How does a small protein grip a surface where greasy side chains lie among polar backbone groups? Covering the first is favorable, but burying the second costs energy unless new hydrogen bonds replace those made with water. This is the problem facing a 67-residue minibinder against 3-hydroxyacyl-[acyl-carrier-protein] dehydratase from Myroides guanonis. All structures and binding outcomes here are computed predictions, not experimental findings.

Target: MLKEFYSVEQFEKEGDSYSAVILLNENHSIFEGHFPQNPVMPGVCMMQIVKDIVENTFEKQLFMQQVSNVKFMSLINPFDSNSIRLDFTVNELDSTFKVKSSITHKGVTAFKMNSSYLEK

Starting binder: NEEIYIKVKSKEEAKFILQLLIDYLQREIIKDKITAKIKIKQDGNIHITIYGSDGKKLTIIIEVEEN

The predicted pose of the binder on its target:
């Protein structure tokens, strides 16, 4: 589903803190269906992007065990700007990855999530 | 505090129902400051707890009936 939906433009690591600049494909068919004439970045897509990037960062396949808190604080229209910034921190203990993440769009935080993943 | 059980036949159906609930929560959280917790069990069962602005909570349990 998310194939060709986004690309990672920049990726940086400082200690246990990570940031990525992500370009959305505003012409992707997801935005035609979600929603006609009113494109909105789906919340499930934001959650999947965080998981994908964490998996790529640690070169592991992960199972999302839990989301302890998820907040959607503004809607993202990819035609206003197709660029989003993901910031996340990771605490790895006993094959568990605990991640705190946020997504910013046009300088406004739109999404926050506290999630945990188990290595498959 | 209310509990809702949704029984589905497969993990794929459970993920589909979760997707629909997240889309709903995305719209309601922005409008009404609703927060959610989601727990995805390895057996495919999914527990969603939604906390309303009035302090009440709603738990939705999606159970996979694979046998």
């Amino acid at each position: 589903m998310l194939k060709e939906f986004y690309s990672v433009e920049q990726f940086e690591k400082e200690g246990d803190s990570y940031s990525a600049v992500i370009l959305l494909n505003e012409n992707h068919s997801i935005f035609e269906g979600h929603f006609p004439q009113n494109p909105v970045m789906p919340g499930v897509c934001m959650m999947q992007i965080v998981k994908d990037i964490v998996e790529n960062t640690f070169e592991k396949q992960l199972f999302m065990q839990q989301v302890s808190n998820v907040k959607f604080m503004s809607l993202i229209n990819p035609f206003d700007s197709n660029s989003i910034r993901l910031d996340f921190t990771v605490n790895e203990l006993d094959s568990t990855f605990k991640v705190k993440s946020s997504i910013t769009h046009k300088g406004v935080t739109a999404f926050k999530m506290n999630s945990s993943y188990l290595e498959k | 505090n209310e509990e809702i059980y949704i029984k589905v036949k497969s993990k794929e159906e459970a993920k589909f129902i979760l997707q629909l609930l997240i889309d709903y929560l995305q719209r309601e959280i922005i409008k009404d400051k609703i927060t959610a917790k989601i727990k995805i069990k390895q057996d495919g069962n999914i527990h969603i707890t939604i906390y309303g602005s009035d302090g009440k909570k709603l738990t939705i349990i999606i159970e996979v009936e694979e046998n």

The starting binder, which has no reliably modelled position on the target, is the current lead.

## Trial 1

Is I22→M/Q26→N/K37→S/I38→N predicted to improve binding, or to be a liability?

Result: A predicted liability. These edits to the binder's helix 1 and strand 2 leave its placement uncertain, so no contact explains the decline.

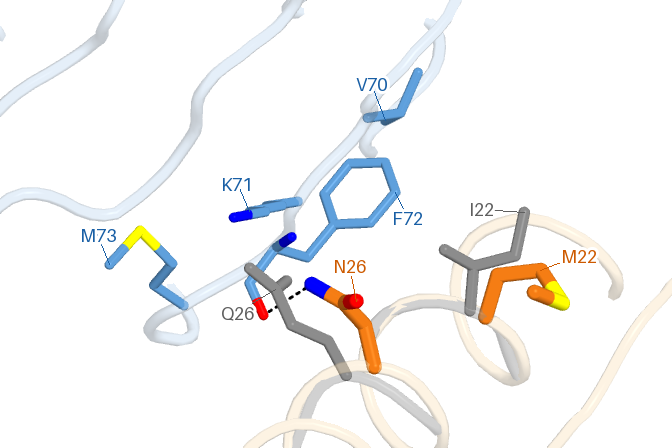
Q26→N/I22→M near target V70, K71, F72 and M73, with the old binder overlaid on the new pose; old side chains are gray, new ones orange and target residues blue. In every panel, a dashed line is a polar contact in that particular model; only those that persist from model to model count as bonds in the text.

## Trial 2

Would we expect to regret ordering Q26→L/K39→S?

Result: Probably; predicted binding worsens. The helix loses an amide and strand 2 a charge, but there is still no dependable interface to interpret.

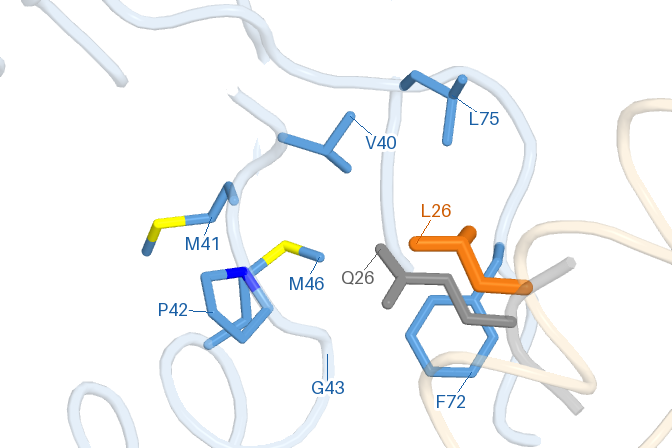
Q26→L near target M41, G43, F72 and L75.

## Trial 3

Should we expect Q19→L/Q26→Y/I38→W/I40→W to boost binding?

Result: No, expect a decline. Despite the added hydrophobic bulk, the binder's position remains unresolved, as does the cause.

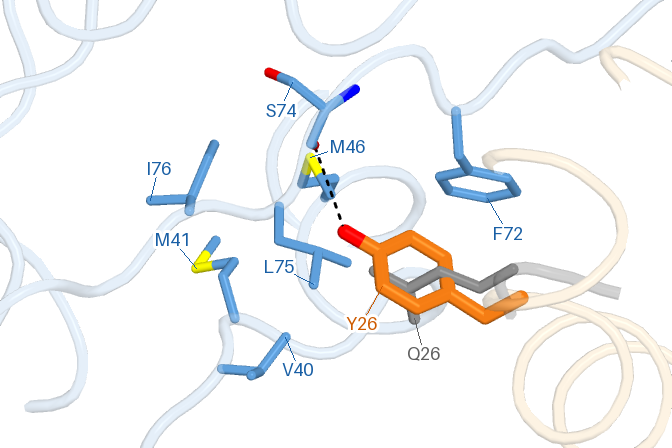
Q26→Y near target M41, M46, F72 and L75.

## Trial 4

Is Q19→E/A36→L/I40→F/Q42→P predicted to make the binder stickier?

Result: Yes, far stickier in the model, and it becomes the current lead. A defined interface appears, with binder strand 2 running along a target strand. Binder L36 forms backbone hydrogen bonds with target N69 and V70 and rests against V70. Binder F40 bonds backbone to backbone with target Q65 and covers F63, M64 and Q65. Binder E19 meets target V44, while P42 makes no lasting contact.

Strand pairing plausibly satisfies the backbone while the larger side chains bury nonpolar surface, though no single edit can be credited.

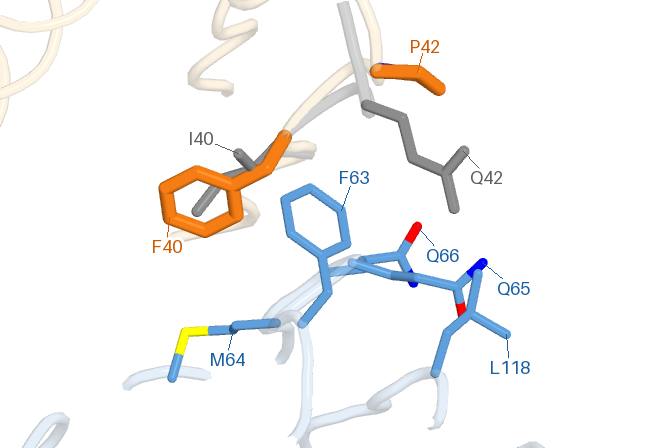
I40→F/Q42→P with target F63, M64, Q65 and Q66.

## Trial 5

Is the I29→M/K39→Q variant predicted to bind worse than the current lead?

Result: No, it is modelled as better, and both edits stay. Binder I29 touches target F72; M29 reaches target K71 too, perhaps because methionine is longer and more flexible. Binder position 39 lies against target Q66 either way. Either edit could supply the gain.

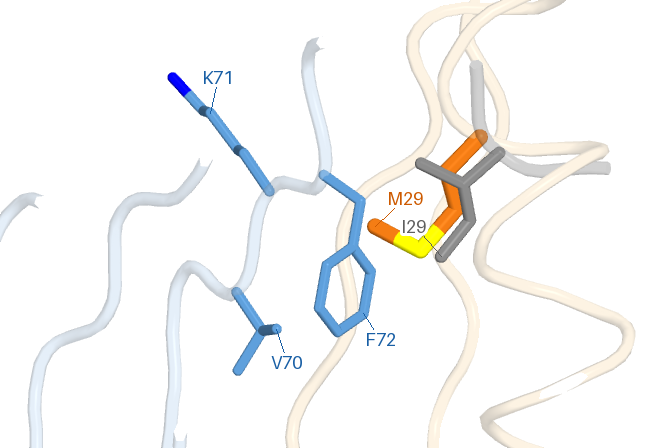
I29→M beside target V70, K71 and F72.

## Trial 6

Would we expect the L18→M/I22→V variant to outcompete the current lead?

Result: Yes, it is predicted to win, and it takes over. Binder M18 grazes target V44, where L18 has no stable contact. Binder V22 keeps target V44 and F72 but gives up G43 and M47. A smaller side chain may let the helix settle more comfortably, although the contacts do not establish that.

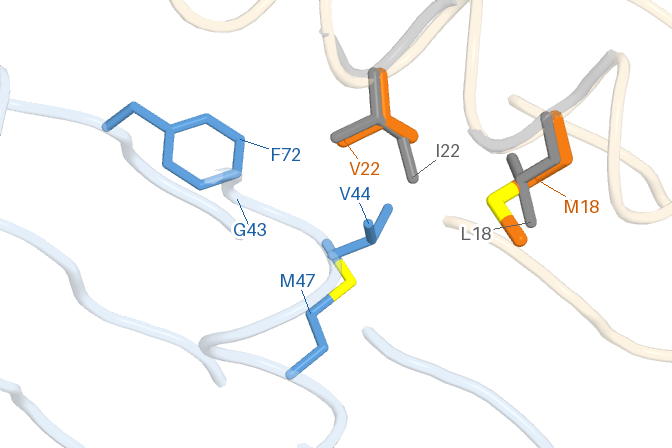
I22→V/L18→M with target G43, V44, M47 and F72.

## Trial 7

Is Y24→K/K41→E/L58→I/E66→G a predicted improvement or a liability?

Result: It improves predicted binding, and all four edits carry forward. Binder position 41 only brushes target F63, before and after, and the other three have no persistent contact. Binder R27 now leans on target L75, but the gain has no clear direct explanation.

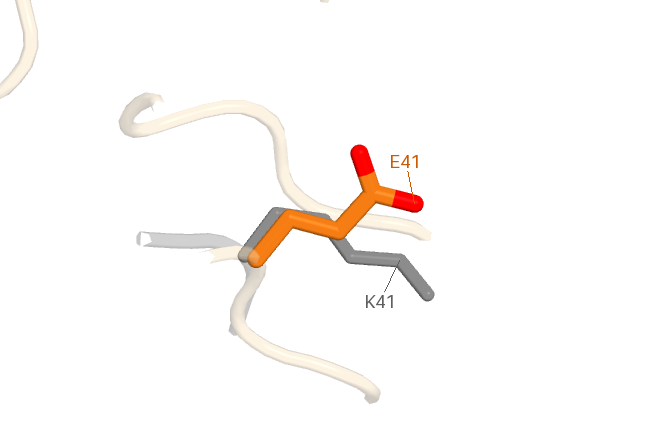
K41→E, with no target residue near enough to draw.

## Trial 8

Going by the predictions, would we regret ordering E19→Y/M29→W?

Result: Probably; modelled binding gets worse. Binder Y19 keeps the contact with target V44. In the current lead, binder M29 sits against target V70 and F72, and W29 loses both, suggesting that its rigid double ring fits poorly.

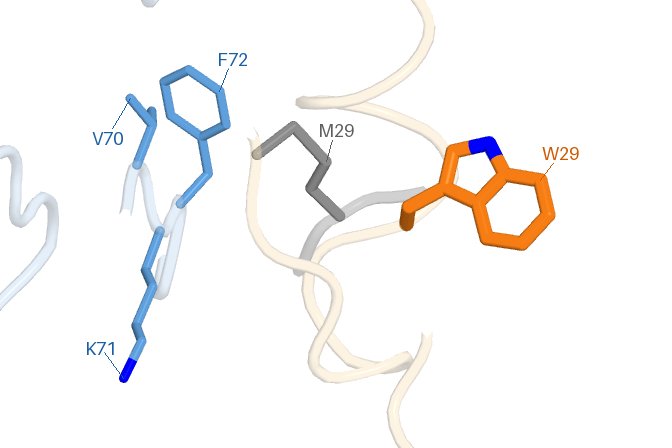
M29→W beside target V70, K71 and F72.

## Trial 9

Should we expect a boost from D23→Q/I30→M/T35→W/L36→S?

Result: No, expect a steep decline. Binder S36 keeps the backbone bonds but loses leucine's packing against target V70. Binder M30 lets go of target F72, and W35 only skims target N69 to K71, where threonine rests on K71. Binder Q23 still bonds to target H34. Lost packing is a plausible cause, with the blame unassigned.

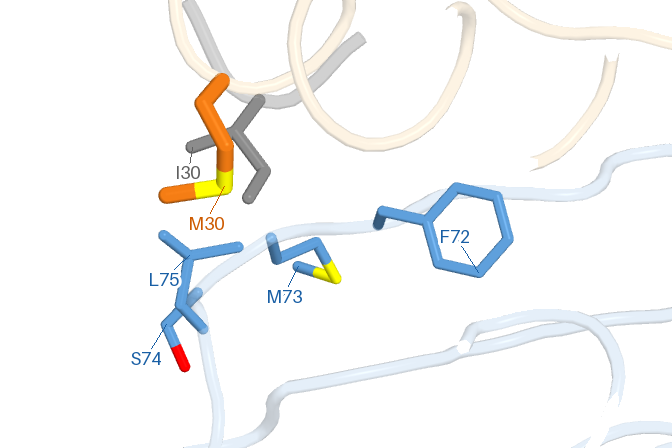
I30→M beside target F72, M73, S74 and L75.

## Trial 10

Is D23→F/L36→P expected to make the binder stickier?

Result: No, it is predicted to be far less sticky. Proline has no backbone NH, and binder P36 loses the bonds to target N69 and V70. Binder F23 touches target H34 and F35 but forfeits aspartate's hydrogen bond to H34. Either loss may matter.

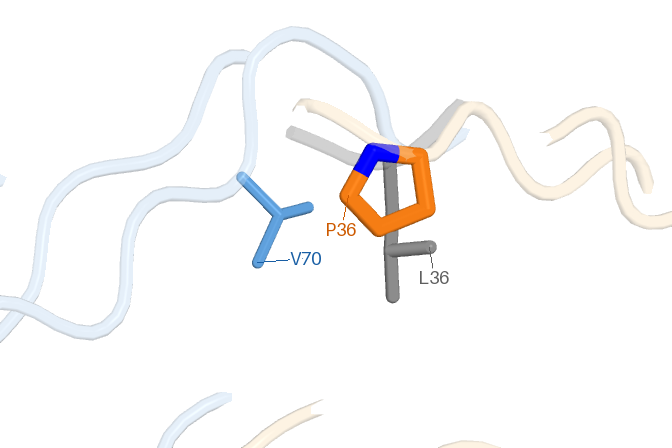
L36→P beside target V70.

## Trial 11

Is the Q26→N/I38→M variant computed to bind worse than the current lead?

Result: Yes, far worse in the model. Binder Q26 hydrogen-bonds to the backbone of target M41 and G43 while lying against F72 and L75. Asparagine, one carbon shorter, retains only F72, apparently lacking the reach. Binder M38 adds contact with target M47, but could share the blame.

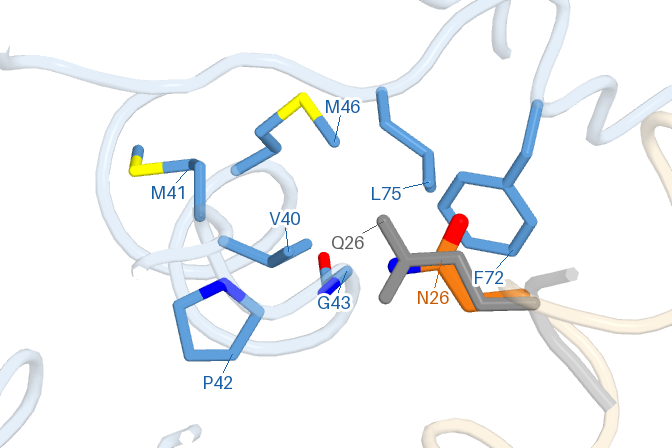
Q26→N near target M41, G43, F72 and L75.

## Trial 12

Would the K7→P/R27→P/M29→A/Y51→N variant be expected to outcompete the current lead?

Result: No, it is predicted to lose. Binder A29 no longer reaches target V70, P27 leaves target L75, and binder D23 loses its bond to target H34. Binder positions 7 and 51 lie off the interface, though edits there might disturb the fold.

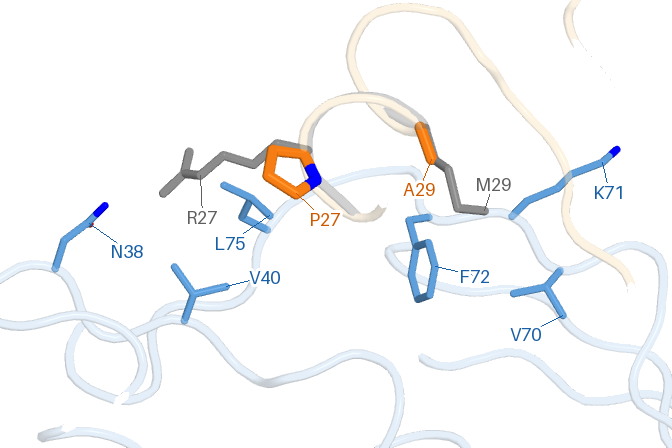
M29→A/R27→P with target V70, F72 and L75.

## Trial 13

Does K37→H/I38→F improve modelled binding, or is it a liability?

Result: It is a predicted liability. Binder F38 keeps isoleucine's hold on target V67 and adds M47 and V70. Binder H37 retains target S68 but drops Q66. Touching more residues need not mean fitting better.

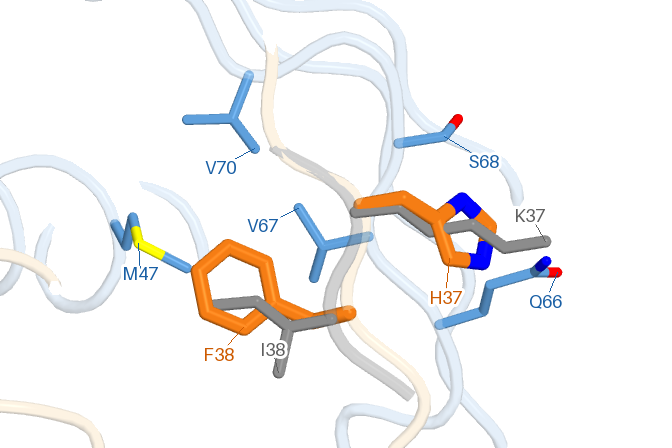
I38→F/K37→H with target M47, Q66, V67, S68 and V70.

## Trial 14

Is E19→T/I38→F an order we would expect to regret?

Result: Probably; computed binding weakens. Binder T19 still meets target V44, and F38 again reaches target M47 and V70, while binder M29 loses V70 and R27 loses target L75. Two declines sharing F38 suggest that the ring crowds this spot, though neither isolates it.

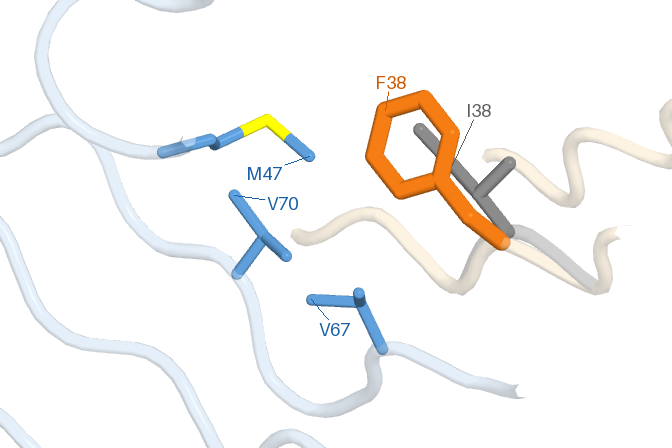
I38→F beside target M47, V67 and V70.

## Trial 15

Should we expect I30→T/Q39→T to boost binding?

Result: No, expect little change; the current lead stays. Binder T30, branched like isoleucine, still covers target F72 through L75 and adds a backbone bond to F72. Binder T39 trades packing against target Q66 for a hydrogen bond. Contacts lost by binder R27 and M29 may offset these additions.

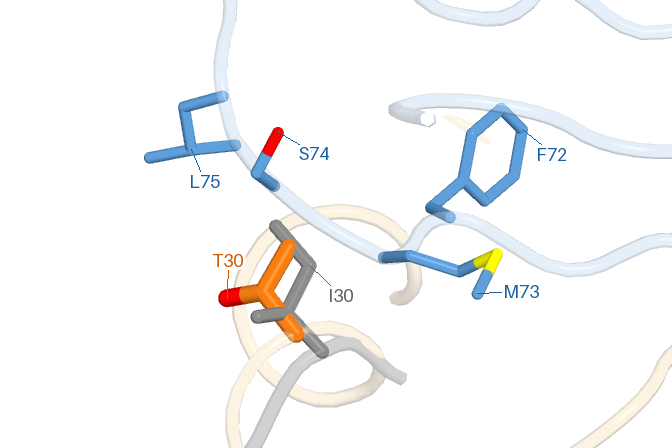
I30→T beside target F72, M73, S74 and L75.

## Trial 16

Is R27→K/L36→D predicted to give a stickier binder?

Result: No, one modelled as much less sticky. Binder D36 still touches target V70 but loses its backbone bond there, and a charge against valine is probably costly to strip of water. Binder K27 leaves target L75 and just grazes N38.

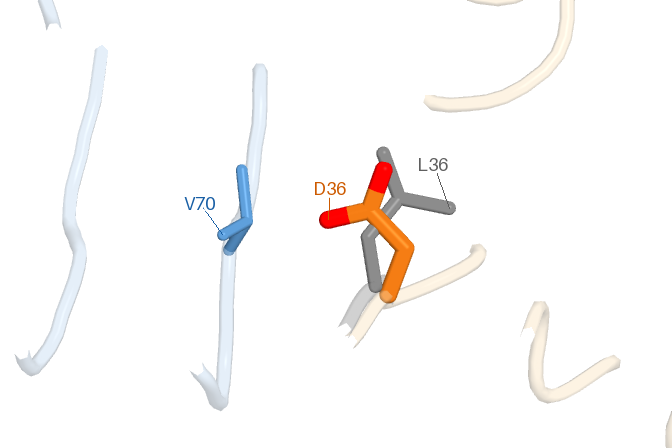
L36→D beside target V70.

## Trial 17

Is predicted binding worse for Q26→G/I30→V/L36→F/F40→Y than for the current lead?

Result: Yes, the prediction is far worse. Binder G26 has no side chain to bond with target M41 and G43, and Y40 loses target F63. Binder V30 and F36 preserve the earlier contacts, with F36 adding target F72. Suspicion falls on glycine, but four edits leave the cause open.

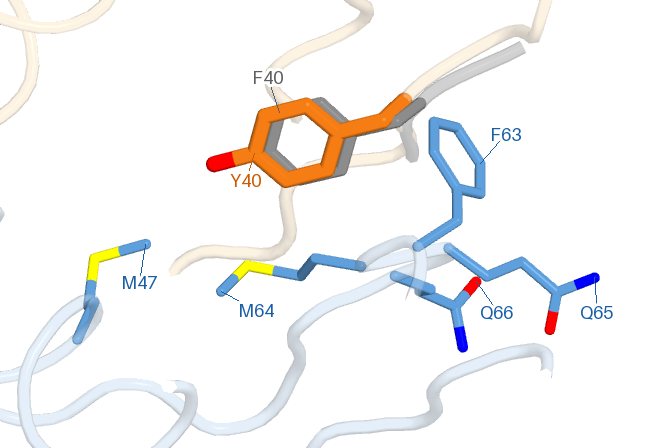
F40→Y near target M47, F63, M64 and Q65.

## Trial 18

Would we expect the D23→N/R27→P variant to outcompete the current lead?

Result: Plausibly not; they are modelled as evenly matched, and the current lead remains. Binder N23 touches target H34 without the hydrogen bond, and P27 gives up target L75. Both interactions therefore look dispensable, which points toward the other edits in trial 12.

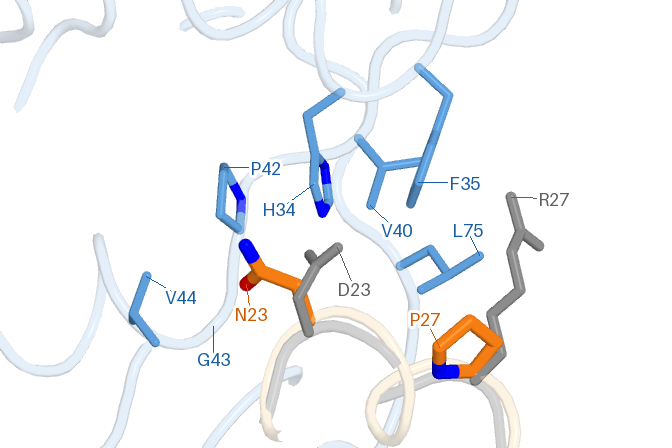
D23→N/R27→P with target H34, F35 and L75.

## Trial 19

Is K37→Y/Q39→I predicted to improve binding, or to be a liability?

Result: A predicted liability. Binder Y37 gains a hydrogen bond to target N69 but leaves Q66, while binder I39 only skims target Q65 and Q66. As in trial 13, looser packing around that target glutamine may contribute.

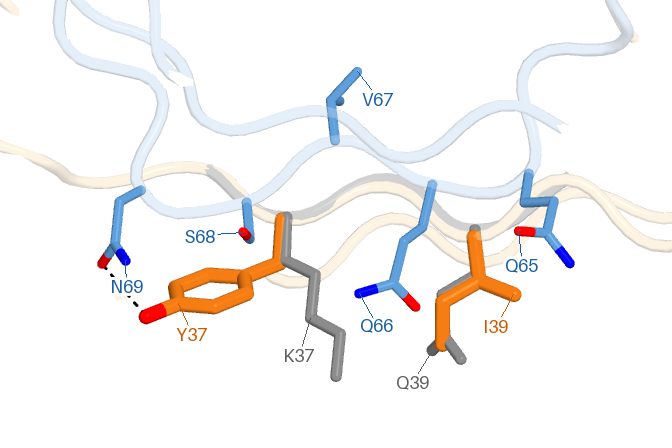
K37→Y/Q39→I with target Q65, Q66, S68 and N69.

## What this target wants

The best design comes from trial 7 and carries the edits of trials 4 through 7. Its interface is confidently modelled, and its predicted binding is far better than the starting binder's.

Final binder: NEEIYIKVKSKEEAKFIMELLVDKLQREMIKDKITLKIQFEPDGNIHITIYGSDGKKITIIIEVEGN

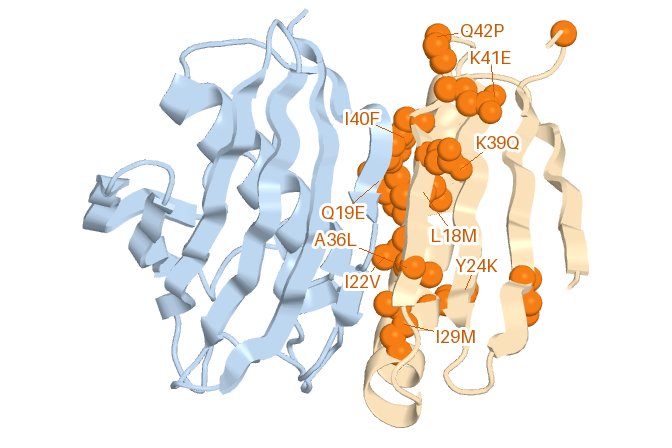
The final complex, with the target pale blue, the binder pale orange and side chains that differ from the start as orange spheres.

The predictions favor a binder strand that pairs with the backbone of target Q65, V67, N69 and V70 while laying hydrophobic side chains alongside: binder L36 on target V70, I38 on target V67, and F40 on target F63 and M64. Between them, polar binder K37 and Q39 cover target Q66.

On the binder helix, they favor glutamine at 26 to reach the backbone of target M41 and G43, with compact V22, flexible M29 and branched I30 around target F72. Threonine at 30 and 39, asparagine at 23 and even proline at 27 appear tolerated.

The predictions argue against serine, aspartate, proline or phenylalanine at binder position 36, a shortened side chain at 26, tryptophan or alanine at 29, and an aromatic ring at 38. Because every trial combines edits, each of these preferences is an inference.